User: My target is coatomer subunit zeta from Chytridiomycetes, possibly just one domain of it.

Target sequence: MARPQTTSLYTTKAVIILDNEGKRLLSKYYQSEYSTSKEQKAFEKSLFEKTKKTTSEIIMFDNQIVVYKNSIDVFIYVLGSADENELILNHVLISFYEALSLLLKGQVEKRVMMENFDLVALALDETVDGGIILESEPTLIASRVTKKSSEADMPLSEQTVAQVFQRAQEQLARSLLK

Starting minibinder: NDYEIEFDDWEGFDIEEADDEDFFYYYSVLKYLLYLASGERFKLLSDKNKKKTLSRIKRLEDIVKKLNAKRQQ

Co-folded model of the target and the binder:
């Protein structure tokens, strides 16, 4: 692989998905100046108002680069710092969108995304992790999501939920002992 | 970097107004959080975000139970 030239690997500050009324469907803030849910929702509202009448654009907003795409009744935003390369951010956006299109059989719209929220969230996790691009090939993203979804596809019962919760709580307890 | 997925905190959840689309949404969110909590990624979260994830799982389980009970009526 080519050696990077002393640039930050952290390209993405946030990925935000809003409906056509500006209401949050899903967002992840990896490196954010908005520390509370209230601040994040206020930012999302102003972002939607700025972008709601255009279908896709690259803009500077609140001292951040924002690339976004409107698909039917959802808006998908990828945010980076003001000095980030907007073409890299656009590539993240397009890779994620195309992976969603593959997973949702072309129906990238609110109802389908909400019904398959786990696939949407997993796809985001396969695209960006901690602000670092993990995968940029949509078919690979979709393939990894499908594999993980099938491995986790089990009926949710009170017993299953309780077992997962207990194991996770034990992990938290071990963490606190350090 | 320590982070977690952000979505509506369900402050406006109303059992009387909820429908099947709400059920599938909350159910799929719960599935994702259980996947996260059962995997290696959970170990890497801060204690704060581990607690937040567990709190969200409990809340979603309660919501899903209420919605499922409504659907049985």
């Amino acid at each position: 692989m080519a050696r990077p030239q002393t640039t930050s690997l952290y390209t993405t500050k946030a990925v935000i998905i809003l409906d056509n009324e500006g209401k949050r469907l899903l967002s992840k803030y990896y490196q954010s100046e908005y520390s509370t849910s209230k601040e994040q929702k206020a930012f999302e509202k102003s972002l939607f108002e700025k972008t709601k009448k255009t279908t896709s654009e690259i803009i500077m907003f609140d001292n951040q680069i924002v690339v976004y795409k409107n698909s039917i009744d959802v808006f998908i935003y990828v945010l980076g710092s003001a000095d980030e390369n907007e073409l890299i951010l656009n590539h993240v956006l397009i890779s994620f969108y195309e992976a969603l299109s593959l997973l949702l059989k072309g129906q990238v719209e609110k109802r389908v995304m909400m019904e398959n929220f786990d696939l949407v969230a997993l796809a985001l996790d396969e695209t960006v992790d901690g602000g670092i691009i993990l995968e940029s090939e949509p078919t690979l993203i979709a393939s990894r999501v499908t594999k993980k979804s099938s491995e986790a596809d089990m009926p949710l019962s009170e017993q299953t939920v309780a077992q997962v919760f207990q194991r996770a709580q034990e992990q938290l307890a071990r963490s606190l002992l350090k | 970097n320590d982070y977690e997925i952000e979505f509506d905190d369900w402050e406006g959840f109303d059992i009387e107004e909820a429908d099947d689309e709400d059920f599938f949404y909350y159910y799929s969110v719960l599935k994702y959080l259980l996947y996260l909590a059962s995997g290696e990624r959970f170990k890497l979260l801060s204690d704060k975000n581990k607690k937040k994830t567990l709190s969200r799982i409990k809340r979603l389980e309660d919501i899903v139970k209420k919605l499922n009970a409504k659907r049985q009526q």

Where does the binder sit?

Advisor: Its 73 residues cover a target strand around L25 to Y29, a mostly helical patch from M114 to D125, and a helix from V161 to S175. All structures and outcomes here are model predictions, untested by experiment. Each variant edits the incumbent, the best binder so far.

User: Binder F42 rests on target A168 and Q171. Would F42M bind better or worse than the start?

Advisor: Neither; it is predicted to be about the same, so the start stays. Methionine only grazes those residues, suggesting that the ring contributes little.

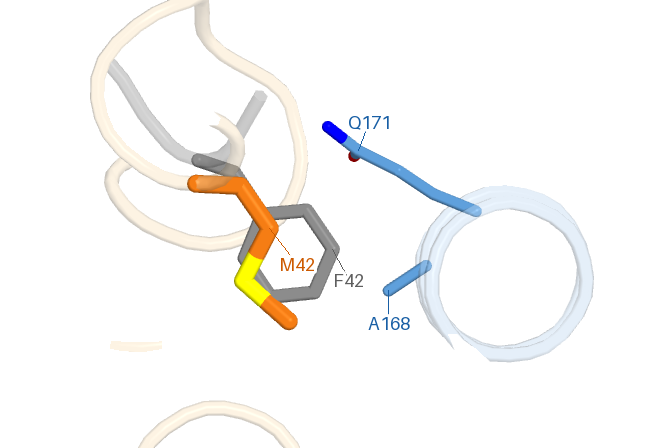
F42M beside target A168 and Q171, with the old side chain gray, the new one orange and target residues blue. These views use one predicted model apiece and draw its polar contacts as dashes; the text counts only contacts that most of the models share.

User: Binder E21 forms a salt bridge with target R111, Y27 touches L156, and E61 touches V161. Is E21S+Y27F+E61F better, worse or the same?

Advisor: Better in the predictions, and it becomes the incumbent. The pose shifts: S21 hydrogen-bonds to target E115, F27 meets V161 and V164, and F61 lies against F165, A168 and Q169. The phenylalanines plausibly suit this largely nonpolar helix face, though no edit can be credited alone.

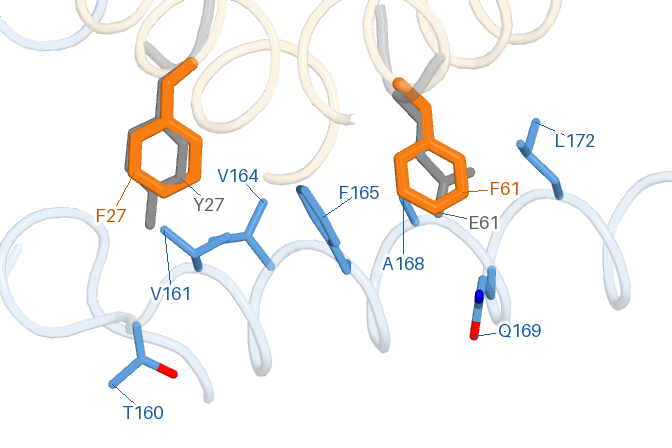
E61F and Y27F near target V161, V164 and F165, with the old binder laid onto the new pose.

User: Binder E6 pairs with the backbone of target S27, K31 forms a salt bridge with D118, and Y32 contacts D118, A121 and L122 while hydrogen-bonding to D125. Is E6N+K31W+Y32K likely to hurt?

Advisor: Yes, predicted binding is far worse, and the binder cannot be placed reliably. Losing both the salt bridge and the tyrosine's packing may be why.

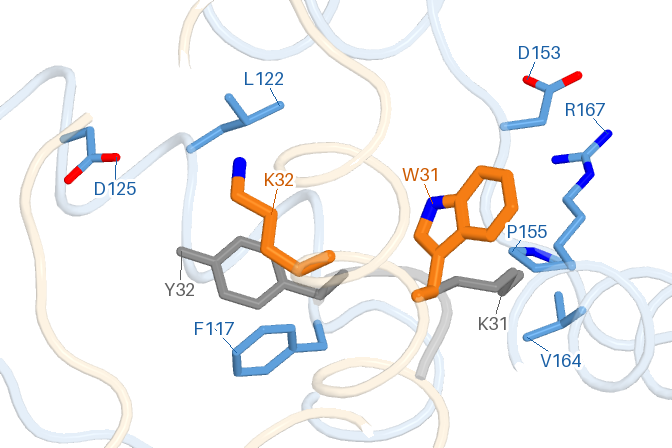
K31W and Y32K near target F117, L122 and D125.

User: Binder S28 hydrogen-bonds to the backbone of target F117, Y32 bonds to D125, A37 touches Q171, and K65 touches F165. Is S28W+Y32N+A37T+K65Y worth ordering over the incumbent?

Advisor: No, modelled binding drops sharply. In a shifted pose, W28 spreads over target F117, D118, A121 and D125, while N32 merely brushes L156. T37 and Y65 keep the old partners, but binder E6 loses its strand pairing. The bulky tryptophan and missing tyrosine probably reseat the helix.

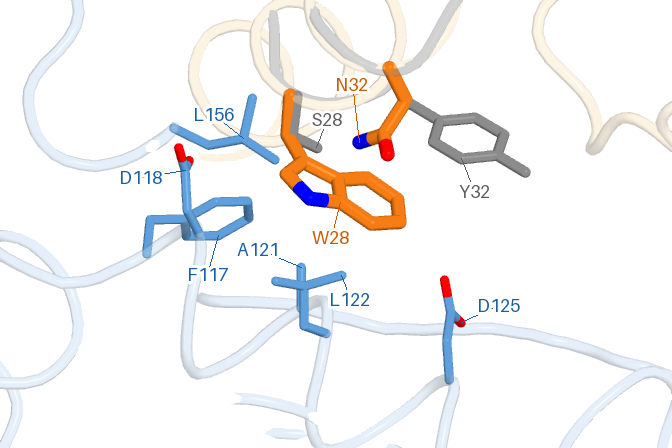
S28W and Y32N near target F117, A121 and D125, with the old binder laid onto the new pose.

User: Binder F27 and F61 cover the target helix around V164 and F165, while S28 and Y32 bond to F117 and D125. How does F27L+S28Q+Y32N+F61L compare?

Advisor: It is predicted to be far worse, with no dependable pose to inspect. Removing three aromatic rings while enlarging the serine may spoil the fit on both surfaces.

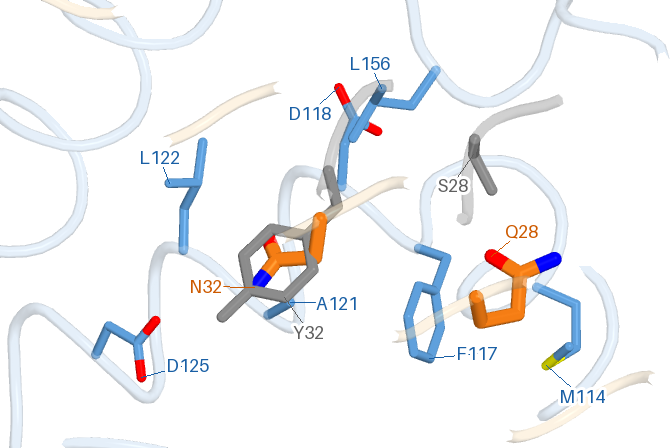
Y32N and S28Q near target F117, D118 and D125.

User: Binder I5 touches target L26, K28 and A121, V29 touches F117, K31 pairs with D118, and A37 meets Q171. Would I5V+V29I+K31L+A37R hurt?

Advisor: No, computed binding stays about the same, and the incumbent stands. V5 trades target A121 for F117, I29 and R37 keep the old partners, and L31 contacts M154 and V164. The D118 salt bridge seems dispensable, unless the other changes compensate.

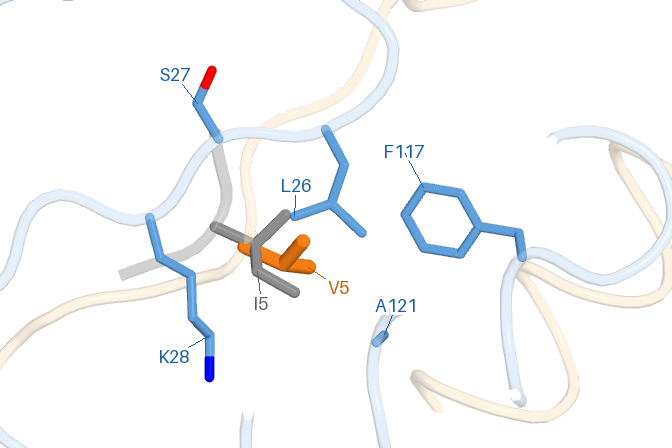
I5V beside target L26, K28 and F117.

User: Binder E4 only brushes target K28. Does E4V bind better or worse?

Advisor: Better; predicted binding improves, making this the incumbent. V4 just grazes target S27 and K28, while binder Y3 gains hydrogen bonds to D129 and G130. Those also appear in the previous variant, so contacts don't readily explain the gain. Valine may favor an extended backbone beside the target strand.

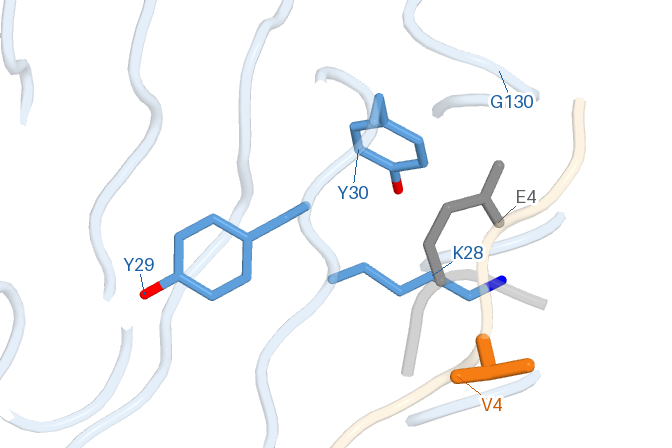
E4V near target K28, Y30 and G130.

User: Binder F7 touches target F117, Y32 sits on D118, A121 and L122, and F61 covers F165, A168 and Q169. Is F7Q+Y32R+F61I better, worse or the same?

Advisor: Far worse in the model, with a shifted pose. Q7 has no lasting contact, and I61 keeps only target A168. R32 touches L122 and forms a salt bridge with D125, which apparently cannot make up for three lost rings.

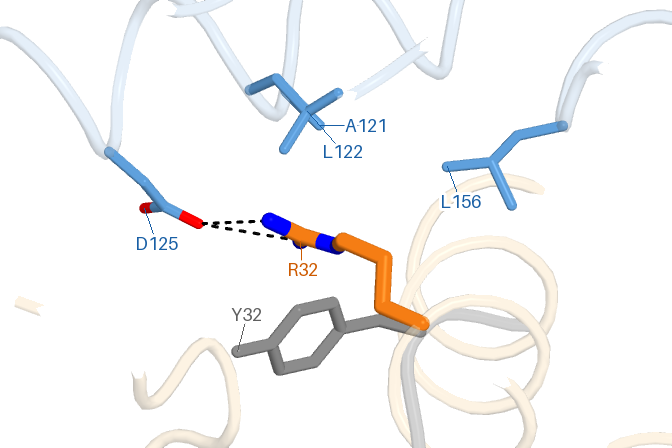
Y32R near target L122 and D125, with the old binder laid onto the new pose.

User: Binder D19 lies in a loop with no consistent target contact. Is D19T likely to hurt?

Advisor: No, the interaction is expected to stay the same, and the edit is not kept. Threonine doesn't engage the target either, which probably explains it.

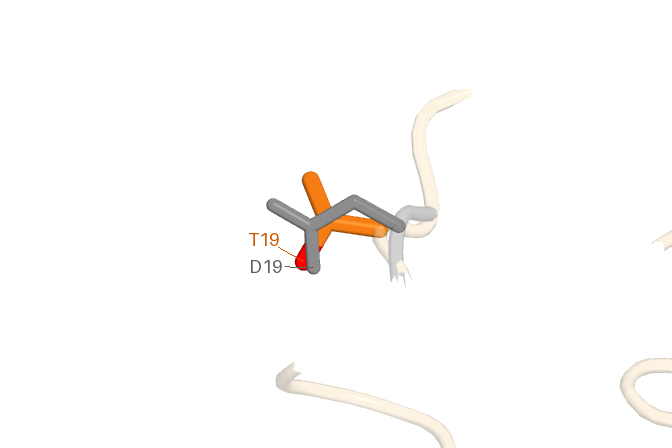
D19T, with no target residue near enough to draw.

User: Binder S21 bonds to target E115, Y32 bonds to D125, and L34 rests on R167, A168 and Q171. Should I order S21M+Y32P+L34S?

Advisor: Predicted binding falls steeply, and no reliable pose emerges. Proline likely disrupts the binder's first helix as well as removing the tyrosine, while serine gives up leucine's nonpolar packing.

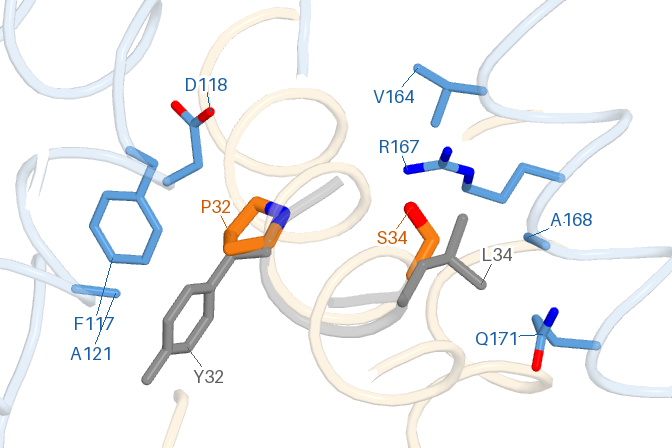
Y32P and L34S near target A121, R167 and A168.

User: Binder Y3 hydrogen-bonds to target D129 and G130, D8 grazes R24 and L25, F24 touches E115, and Y25 touches M114 and F117. How does Y3S+D8P+F24K+Y25F compare?

Advisor: It is predicted to be better and becomes the incumbent. S3 loses those bonds but still touches target K28 and Y30, and P8 settles against R24, L25 and M114. K24 and F25 keep the old partners, and binder R41 gains a salt bridge with D125. Proline may stiffen the loop, and lysine may suit acidic E115, but their effects aren't separated.

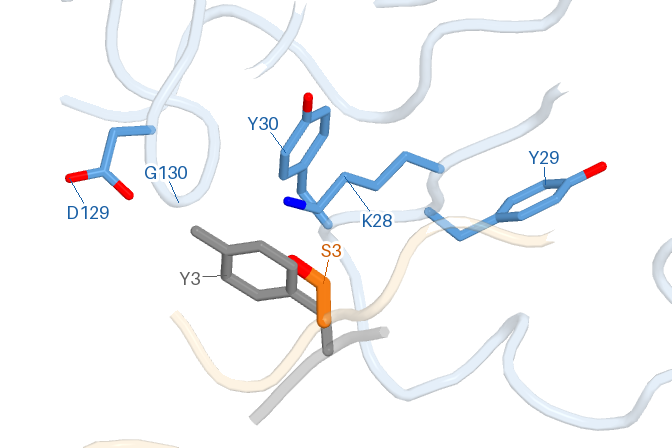
Y3S beside target K28, Y30, D129 and G130.

User: Binder E6 pairs with target S27, Y32 bonds to D125, L54 touches Q171 and S175, and I57 touches L172. Would E6D+Y32L+L54I+I57V hurt?

Advisor: Yes, severely, according to the predictions. The pose shifts, and D6 forms a salt bridge with target R24 but loses the strand pairing. L32 keeps the packing without the D125 bond, I54 moves toward F165, and V57 only skims V161. The lost hydrogen bonds may help hold the binder in register.

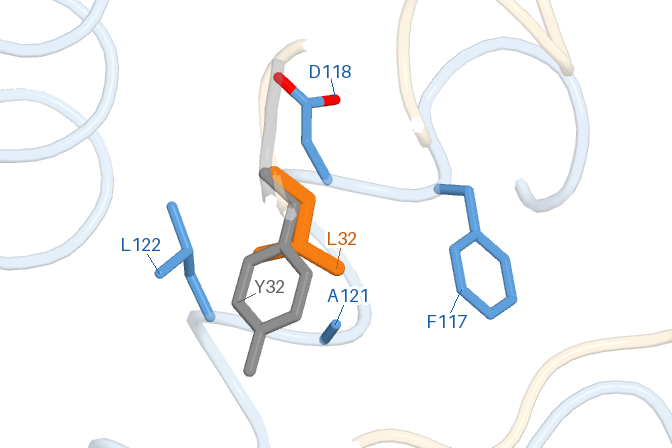
Y32L near target F117, A121 and L122, with the old binder laid onto the new pose.

User: Binder F7 touches target F117, P8 touches R24, L25 and M114, and F27 and L34 line the helix from V161 to Q171. Does F7N+P8N+F27H+L34Y bind better or worse?

Advisor: Worse; computed binding drops and the pose moves. N7 still meets target F117, and N8 bonds to the R24 backbone. H27 turns to L156, and Y34 to A152, M154 and V164. These more polar side chains probably cover the nonpolar surfaces less well.

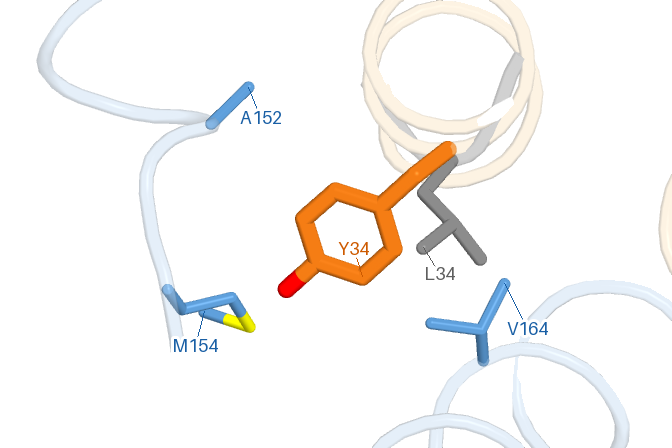
L34Y near target A152, M154 and V164, with the old binder laid onto the new pose.

User: Binder K24 touches target E115, S28 bonds to F117, and Y35 touches L122, K148 and L156. Is K24S+S28E+Y35F better, worse or the same?

Advisor: Worse, by prediction. S24 only brushes target M114, while F35 keeps L122 and K148. E28 loses the backbone bond and puts a negative charge near target D118, a likely source of repulsion.

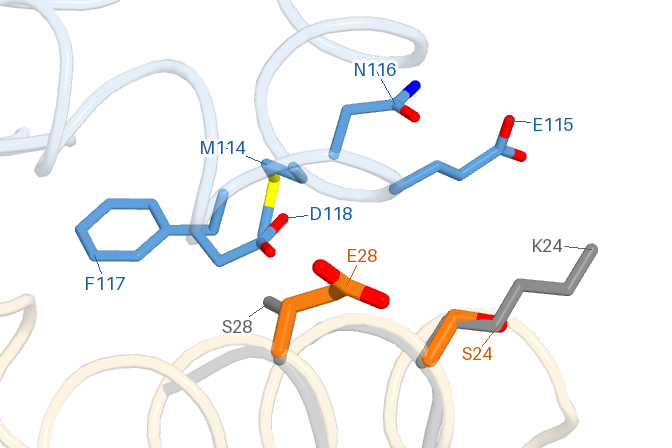
S28E and K24S near target E115, F117 and D118, with the old binder laid onto the new pose.

User: Binder K65 leans on target F165. Is K65M likely to hurt?

Advisor: No, modelled binding is about the same, so the incumbent stays. Methionine touches the same ring, suggesting that either long side chain serves.

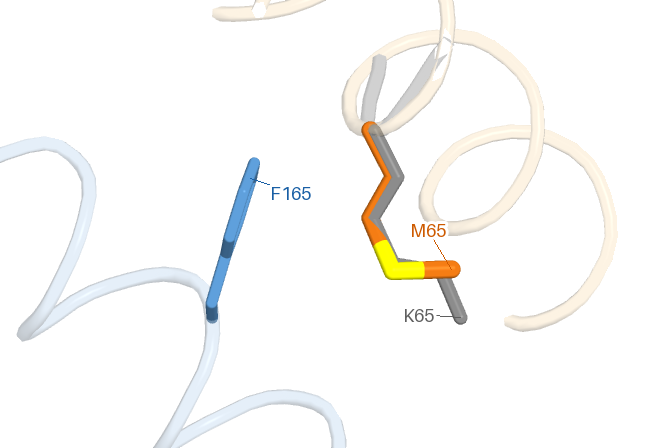
K65M beside target F165.

User: Binder P8 rests on target R24, L25 and M114, K24 touches E115, and S28 bonds to F117. Is P8E+K24Y+S28V a better one to order?

Advisor: No, its predicted binding is far worse. E8 makes only glancing contacts, Y24 has no stable partner, and V28 touches target F117 and D118 without the hydrogen bond. Binder S21 also loses its bond to E115, and K31 its salt bridge. These losses probably add up.

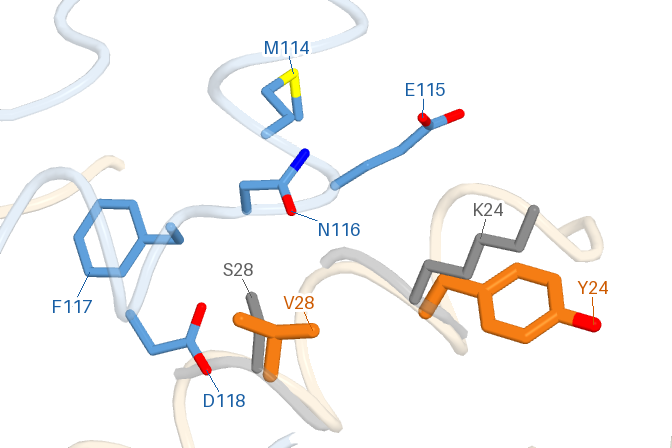
S28V and K24Y near target E115, F117 and D118.

User: Binder E6 pairs with target S27, F27 touches V161 and V164, L54 touches Q171 and S175, and K65 touches F165. Would E6K+F27W+L54P+K65M hurt?

Advisor: Yes, a large loss is predicted. K6 keeps the strand pairing, but the pose shifts: W27 meets target L156 and V161, P54 meets L172, and M65 meets V161. K65M alone is neutral, so proline in the third helix and the larger tryptophan are likelier causes, though the charge reversal may contribute.

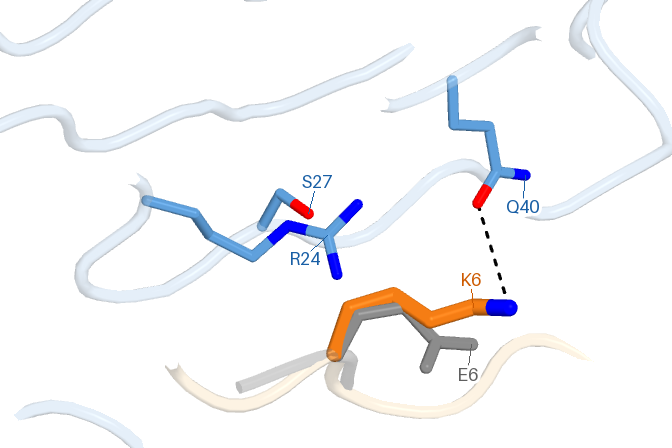
E6K near target R24, S27 and Q40.

User: Which design comes out best overall?

Advisor: The incumbent, carrying Y3S+E4V+D8P+E21S+F24K+Y25F+Y27F+E61F. It is predicted to bind far better than the start, with a confidently modelled interface.

Final sequence: NDSVIEFPDWEGFDIEEADDSDFKFYFSVLKYLLYLASGERFKLLSDKNKKKTLSRIKRLFDIVKKLNAKRQQ

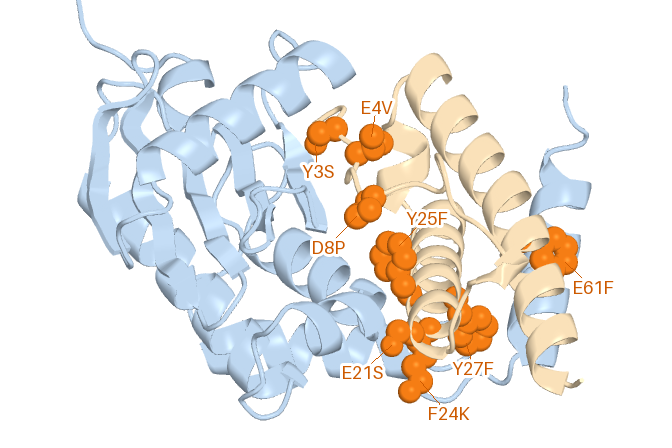
The final complex, with the target pale blue, the binder pale orange and side chains that differ from the start as orange spheres.

User: What does this target want from a binder?

Advisor: At the center, the predictions favor small, polar S28 bonding to the backbone of target F117, and aromatic Y32 covering A121 and L122 while bonding to D125. Every variant replacing either fares worse, though always alongside other edits.

They also favor nonpolar side chains on either side: binder I5, F7, F25 and V29 around target F117, and F27, L30, L34 and F61 along the target helix from V161 to Q171. Beside the target strand, they favor binder V4 and P8, with the backbone of E6 paired to target S27. Binder positions 19, 42 and 65 tolerate the single edits tried.

The predictions argue against bulk or negative charge at binder position 28, prolines at helical positions 32 and 54, and trading the packing rings for polar side chains, even when a new salt bridge forms.